The target was Txp40, an insecticidal toxin from Xenorhabdus.

Target sequence: MVWVVDDERAEWAQIPRAAENKYDEWVRIIVENNRSPSDAARDIGDSNFKMLSGATELYTIRLSQRHRVLFTIDSVNEIVRVLQVGGHT

Starting nanobody, numbered sequentially along the chain: EVQLVESGGGLVQAGGSLRLSCAASGFTFSFGSMGWYRQAPGKQRVVVASITYYGDTNYANSVKGRFTISRDNAKNTVYLQMNSLKPEDTAVYYCARLLHGPGPIPSSWGQGTQVTVSS

Modelled complex:
């Protein structure tokens, strides 16, 4: 099994280039190095991987102080489903 | 909604060339991994070429050296340059958006464009 990232239906905000680069790095570590989304977040550092409380299994990583990725993880099929790129809290 | 619209198909003599285009909308194209598939009559749809959003390419063995996939992010378009065409290349060609990953896993399809190579 290998990890894939599905961002087909993700909602995209306008985000600075540095945030775009961090999203790219995260995706590439997942798919090129076959790393889970949490391991990839650890590898890039400063990404604050966490599960949101009180919901279905929703996760975030931080792209910047103001921008996050919102996603789900299907661990059985090894699919990361991206819901938002650049959302604020 | 993802929309993929192929163009550039047609009738061409063996040994000839053809360039397919796929205009994409409904997603952030610069982060879209893309592929070309083909389906000959009575056969399954199979991958011909793929390109990741960061530019890595892969080809089916039957087309290596003859076909080139490329992308133009400014035009939201992916291309398939097909050279040295053979009658065996006759098929409906489909543009696809792919999941990001090492294998070409399609998530959305275009309507297809017919390519016919005559002997």
């Amino acid at each position: 099994m290998v990890w894939v990232v599905d961002d087909e239906r993700a909602e995209w905000a306008q985000i600075p280039r540095a945030a775009e680069n961090k999203y790219d790095e995260w995706v590439r570590i997942i798919v090129e190095n076959n790393r889970s989304p949490s391991d990839a977040a650890r590898d890039i550092g400063d990404s604050n991987f966490k599960m949101l409380s009180g919901a279905t299994e929703l996760y975030t990583i931080r792209l910047s102080q103001r921008h996050r990725v919102l996603f789900t993880i299907d661990s059985v099929n090894e699919i990361v489903r991206v819901l938002q790129v650049g959302g604020h809290t | 909604e993802v929309q993929l619209v192929e163009s550039g198909g047609g009738l061409v003599q063996a040994g000839g060339s053809l360039r397919l285009s796929c205009a994409a909308s409904g997603f952030t194209f610069s982060f879209g991994s893309m592929g070309w598939y083909r389906q000959a009559p009575g056969k399954q749809r199979v991958v011909v070429a793929s390109i990741t959003y960061y530019g890595d390419t892969n080809y089916a063995n039957s087309v290596k050296g003859r076909f080139t996939i490329s992308r133009d992010n400014a035009k939201n378009t992916v291309y398939l340059q097909m050279n040295s065409l053979k009658p065996e290349d006759t098929a409906v060609y489909y543009c696809a958006r792919l999941l990001h990953g090492p294998g070409p896993i399609p998530s959305s399809w275009g309507q297809g464009t017919q390519v016919t190579v005559s002997s």

All structures and binding outcomes described here were predicted by computer, and none was measured.

## Mutant 1: S107->K

In the binder's CDR3, S107 formed a hydrogen bond to target E8. Its mutation to lysine was strongly disfavored by the calculation, and the starting design remained the running best. No reliable binding pose emerged. Although lysine can pair with glutamate, its long side chain may have been unable to reproduce the close fit of the serine hydroxyl.

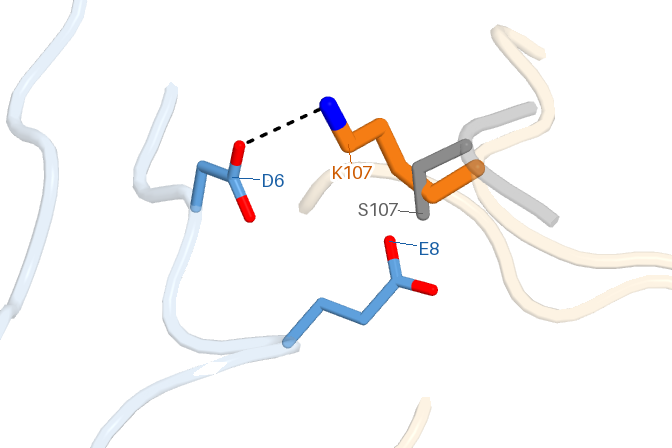
Binder S107->K is shown with the old side chain gray, the new one orange, and target D6 and E8 blue. The close-ups each come from a single predicted structure, whose polar contacts are dashed; the description keeps to bonds found in a majority of the models.

## Mutant 2: S108->Y

The neighboring serine, S108, also hydrogen-bonded to target E8, was changed to tyrosine. The calculation disfavored this mutant and left its placement uncertain. Tyrosine retained a hydroxyl but carried it beyond a bulky ring, probably too far out to serve the same purpose.

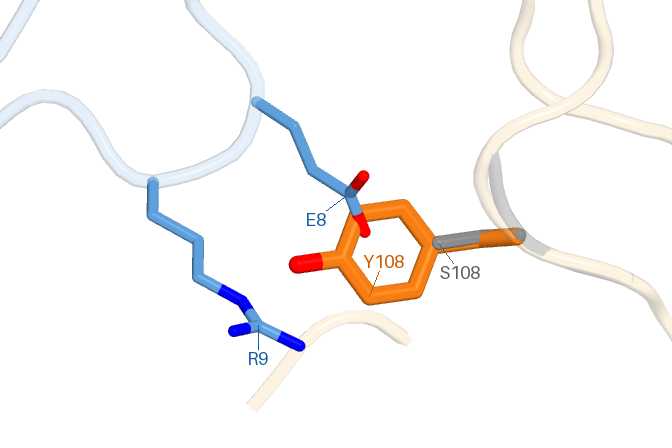
S108->Y is overlaid on the earlier design's pose, beside target E8 and R9.

## Mutant 3: S30->R

Arginine replaced S30, a CDR1 residue with no consistent target contact. This mutant was favored by the calculation and became the running best. R30 only grazed target E20, so the gain may have come from longer-range attraction between its positive charge and the acidic surface.

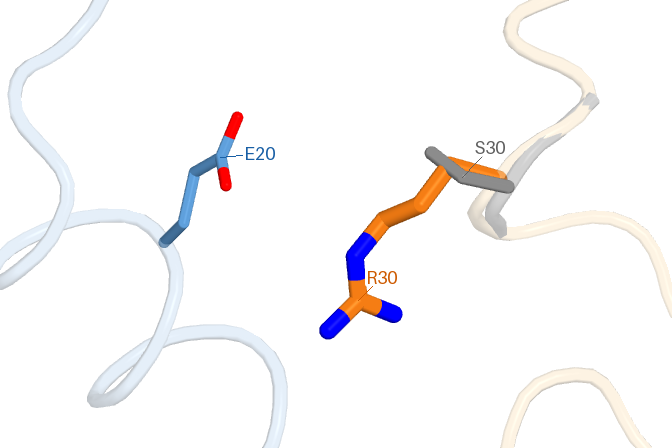
S30->R is shown with target E20.

## Mutant 4: F27->H

With R30 retained, histidine was substituted for CDR1 residue F27, which had only brushed target E8. The calculation strongly disfavored the change, and no dependable pose was found. So marginal a contact did not explain the loss; the phenylalanine may instead have supported the shape of its own loop.

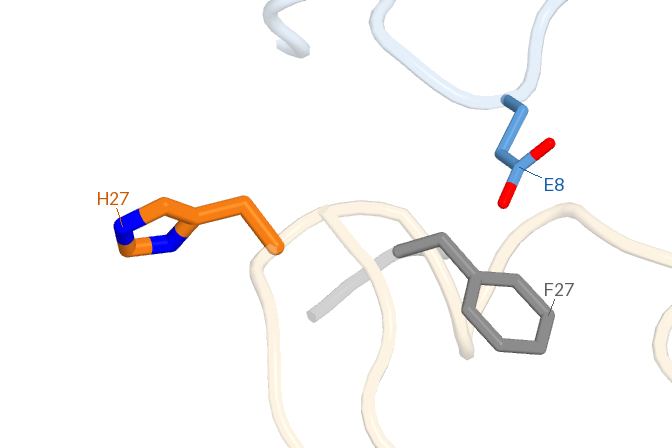
F27->H is shown with target E8.

## Mutant 5: L99->R

In CDR3, L99 rested against target V4 and D6. Arginine here was heavily disfavored, and the complex could not be modelled with confidence. Any attraction to D6 was presumably outweighed by the loss of a compact, nonpolar side chain.

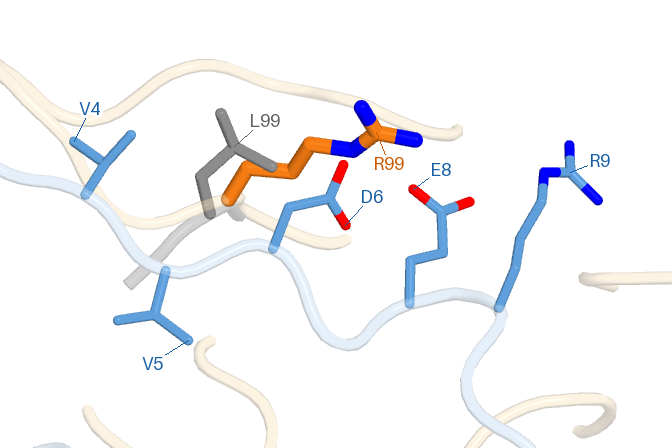
L99->R is superimposed on the earlier design's pose, with target V4, V5, D6, E8 and R9.

## Mutant 6: H100->R

Binder H100, also in CDR3, shared a main-chain hydrogen bond with target V5, hydrogen-bonded to D7, and packed against V5, D7 and V27. The calculation strongly disfavored arginine in its place. No convincing pose resulted, suggesting that the longer side chain could not fit while the two backbones stayed paired.

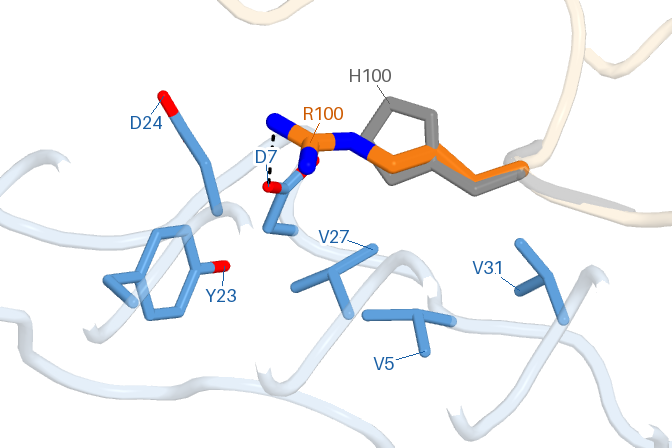
H100->R is shown among target V5, D7, Y23, D24, V27 and V31.

## Mutant 7: F31->I

The ring of F31 in CDR1 lay against target W12, Y23 and D24. Mutation to isoleucine was sharply disfavored, leaving the binding geometry unresolved. Hydrophobicity alone was apparently insufficient, perhaps because a branched side chain could not match a flat ring against the target's aromatic residues.

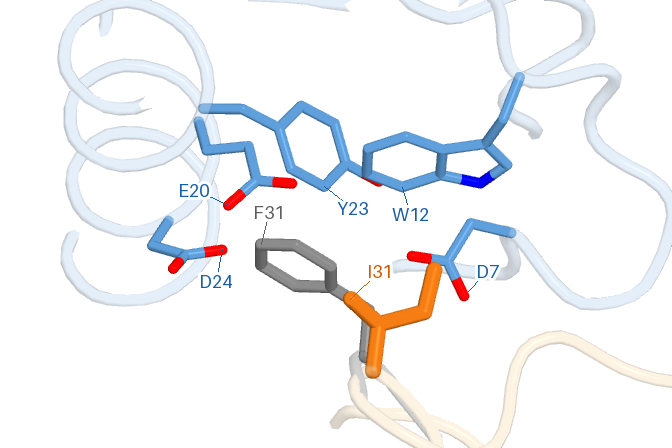
F31->I is shown with target D7, W12, E20, Y23 and D24.

## Mutant 8: S33->D

CDR1 residue S33, which made no persistent contact with the target, was changed to aspartate. The calculation favored the mutation, and D33 joined R30 in the running best. The aspartate made no lasting contact either, so the contacts offered no explanation. An indirect effect on the binder's loops was possible.

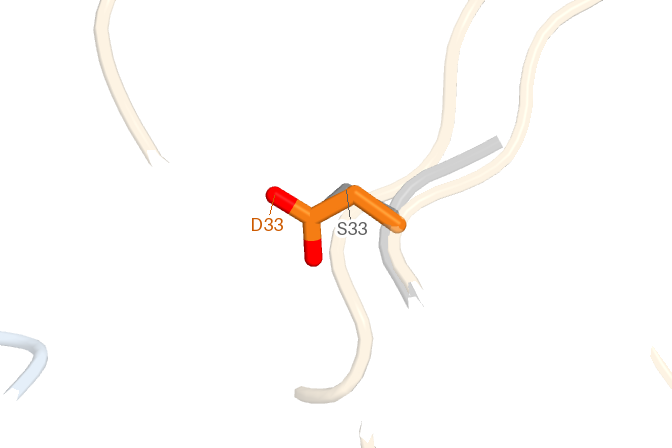
S33->D is shown with no target residue near enough to be drawn.

## Mutant 9: F31->Y

In the running best, F31 packed against target W12, E20 and Y23. Tyrosine added only a hydroxyl, yet it was strongly disfavored by the calculation. Y31 kept the W12 contact and hydrogen-bonded to E20, but no longer packed against E20 or Y23. Accommodating the hydroxyl probably displaced the ring. Together with the isoleucine result, this suggested a site suited to an unsubstituted aromatic ring.

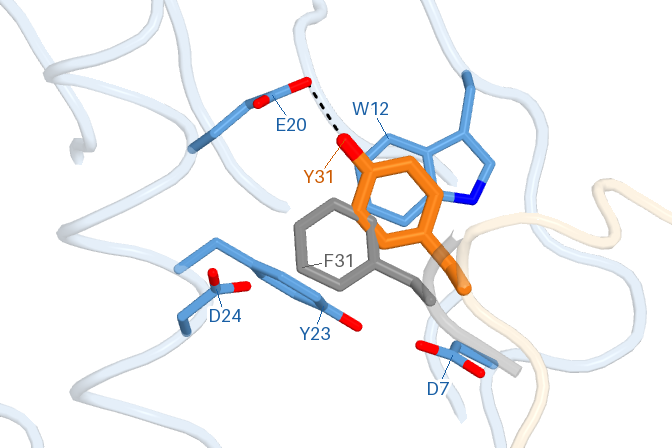
F31->Y is shown with target D7, W12, E20, Y23 and D24.

## Mutant 10: T28->Y

Binder T28, in CDR1, both packed against and hydrogen-bonded to target W12. Tyrosine at this position was favored, and it was carried forward with R30 and D33. Y28 still lay against W12, but its hydrogen bond went to target E20. The ring plausibly offered tryptophan a broader surface while placing the hydroxyl within reach of the glutamate.

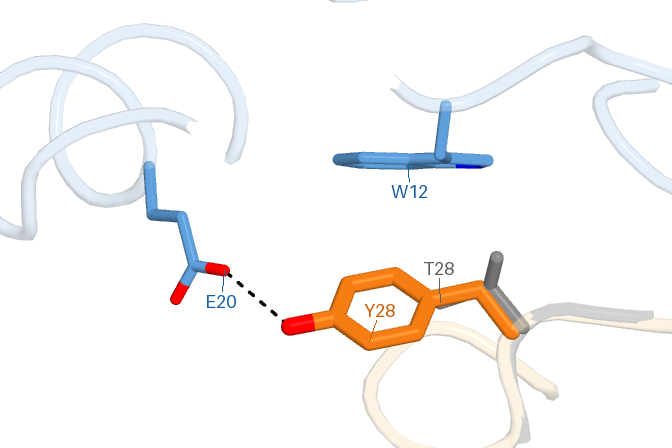
T28->Y is shown with target W12 and E20.

## Mutant 11: H100->L

Leucine replaced H100, which had retained its contacts with target V5, D7 and V27. The calculation disfavored this mutant by a wide margin and gave no trustworthy pose. Leucine might have suited the valines, but its side chain could not hydrogen-bond to D7 and may have been the wrong shape.

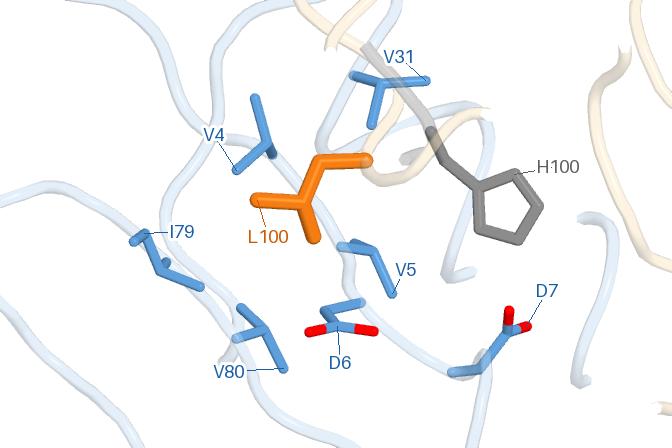
L100, from H100->L, is overlaid on the earlier design's pose, with target residues including V4, V5, D6 and D7.

## Mutant 12: H100->Q

The same histidine, hydrogen-bonded to target V5 and D7, was changed to glutamine. This mutant was disfavored relative to the running best, though less severely than leucine. Q100 preserved the main-chain bond to V5, the hydrogen bond to D7 and the packing against V5 and V27, but lost the packing against D7. Its amide seemed to reproduce histidine's polar role without filling the space as the ring had.

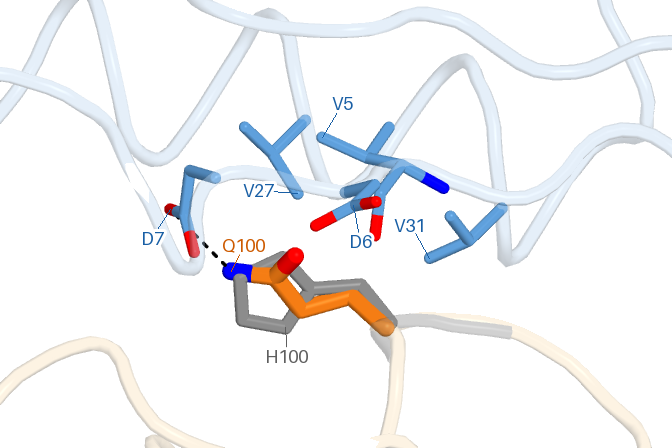
H100->Q is shown with target V5, D6, D7, V27 and V31.

## Mutant 13: H100->R

Arginine again replaced H100 and its contacts with target V5, D7 and V27, this time in a binder carrying Y28 and D33. Once more the calculation strongly disfavored it, and no pose was credible. The intervening CDR1 mutations had apparently done nothing to make room for a long, charged residue here.

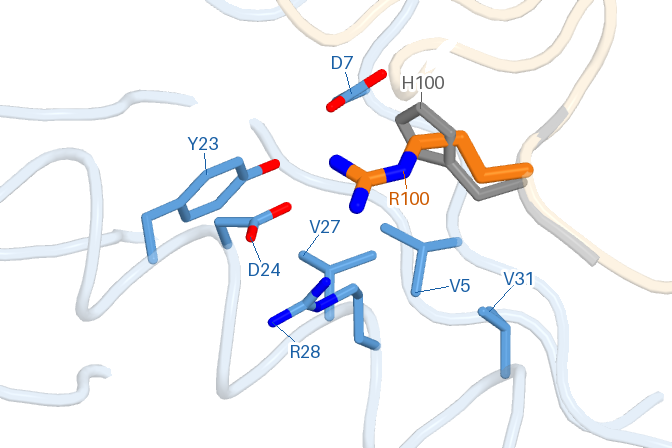
H100->R is shown with target V5, D7, Y23, D24, V27, R28 and V31.

## Mutant 14: L99->R

Binder L99, now packed against target D6 alone, was again changed to arginine. The mutant was strongly disfavored and could not be placed reliably on the target. The same result in both backgrounds suggested that leucine's shape mattered more than an opposite charge beside D6.

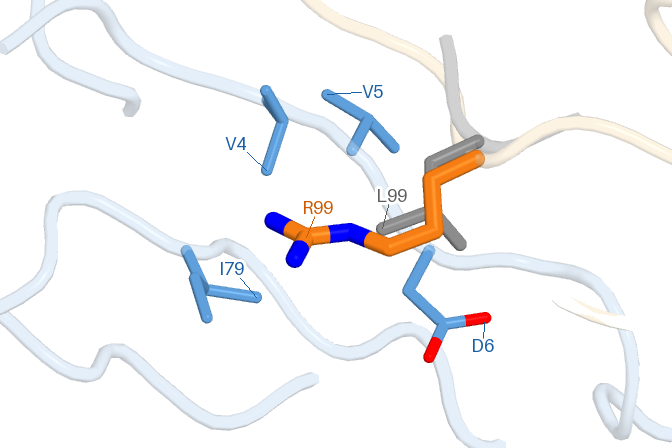
L99->R is laid over the earlier design's pose, with target V4, V5, D6 and I79.

## Mutant 15: H100->G

Mutation of H100 to glycine removed the side chain that had lain among target V5, D7 and V27. The calculation heavily disfavored it, yielding no well-defined complex. Glycine could in principle keep the main-chain hydrogen bond, but lost packing and added flexibility probably left that bond unsupported.

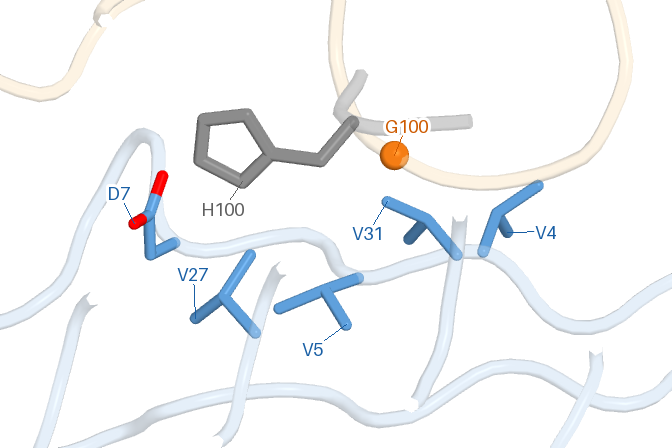
H100->G is superimposed on the earlier design's pose, with target V4, V5, D7, V27 and V31.

## Mutant 16: Y54->R

In CDR2, Y54 leaned against target R28 and hydrogen-bonded to target E32. Its replacement by arginine was disfavored by the calculation, and the running best stood. R54 formed a salt bridge with target D24 and still touched R28, but it lost the bond to E32 and brought like charges together. These costs likely outweighed the new salt bridge.

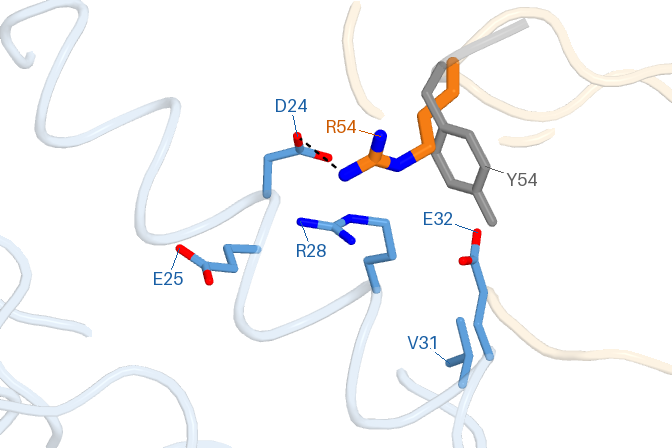
Y54->R is shown with target D24, E25, R28, V31 and E32.

## The resulting design and the target's preferences

The best design overall was mutant 10, which combined T28->Y, S30->R and S33->D. The calculation strongly favored it over the starting nanobody, and its interface was predicted with confidence.

Final sequence: EVQLVESGGGLVQAGGSLRLSCAASGFYFRFGDMGWYRQAPGKQRVVVASITYYGDTNYANSVKGRFTISRDNAKNTVYLQMNSLKPEDTAVYYCARLLHGPGPIPSSWGQGTQVTVSS

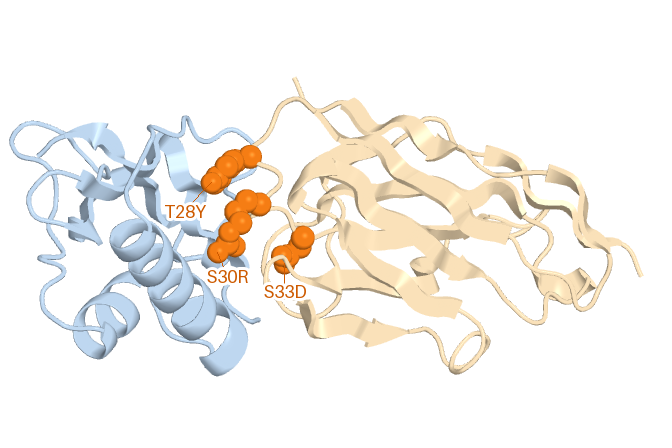
The whole final complex is shown with the target pale blue, the binder pale orange, and side chains that differ from the start as orange spheres.

In CDR1, the predictions favored aromatic residues against target W12: phenylalanine at binder position 31, which also packed against E20, Y23 and D24, and tyrosine at 28, which hydrogen-bonded to E20. They favored arginine at 30, which formed a salt bridge with E20 in the final model, and aspartate at 33, for reasons the contacts did not reveal. Phenylalanine was preferred to histidine at 27.

In CDR3, the predictions favored leucine at 99 and histidine at 100, lying along target V5 to D7, and small serines at 107 and 108 to bond with E8. In CDR2, they favored tyrosine at 54 beside target R28 and E32. Binder R97 also formed a salt bridge with target D7, and binder Y53 engaged D24 and V27, although neither was varied.

The changes to avoid, by these predictions, were those that traded a fitted side chain for charge or an extra hydrogen bond. Acidic as this surface was, lysine at 107 and arginine at 54, 99 or 100 were all disfavored, as was a hydroxyl on the ring at 31. Added positive charge improved predicted binding only where it displaced no established contact.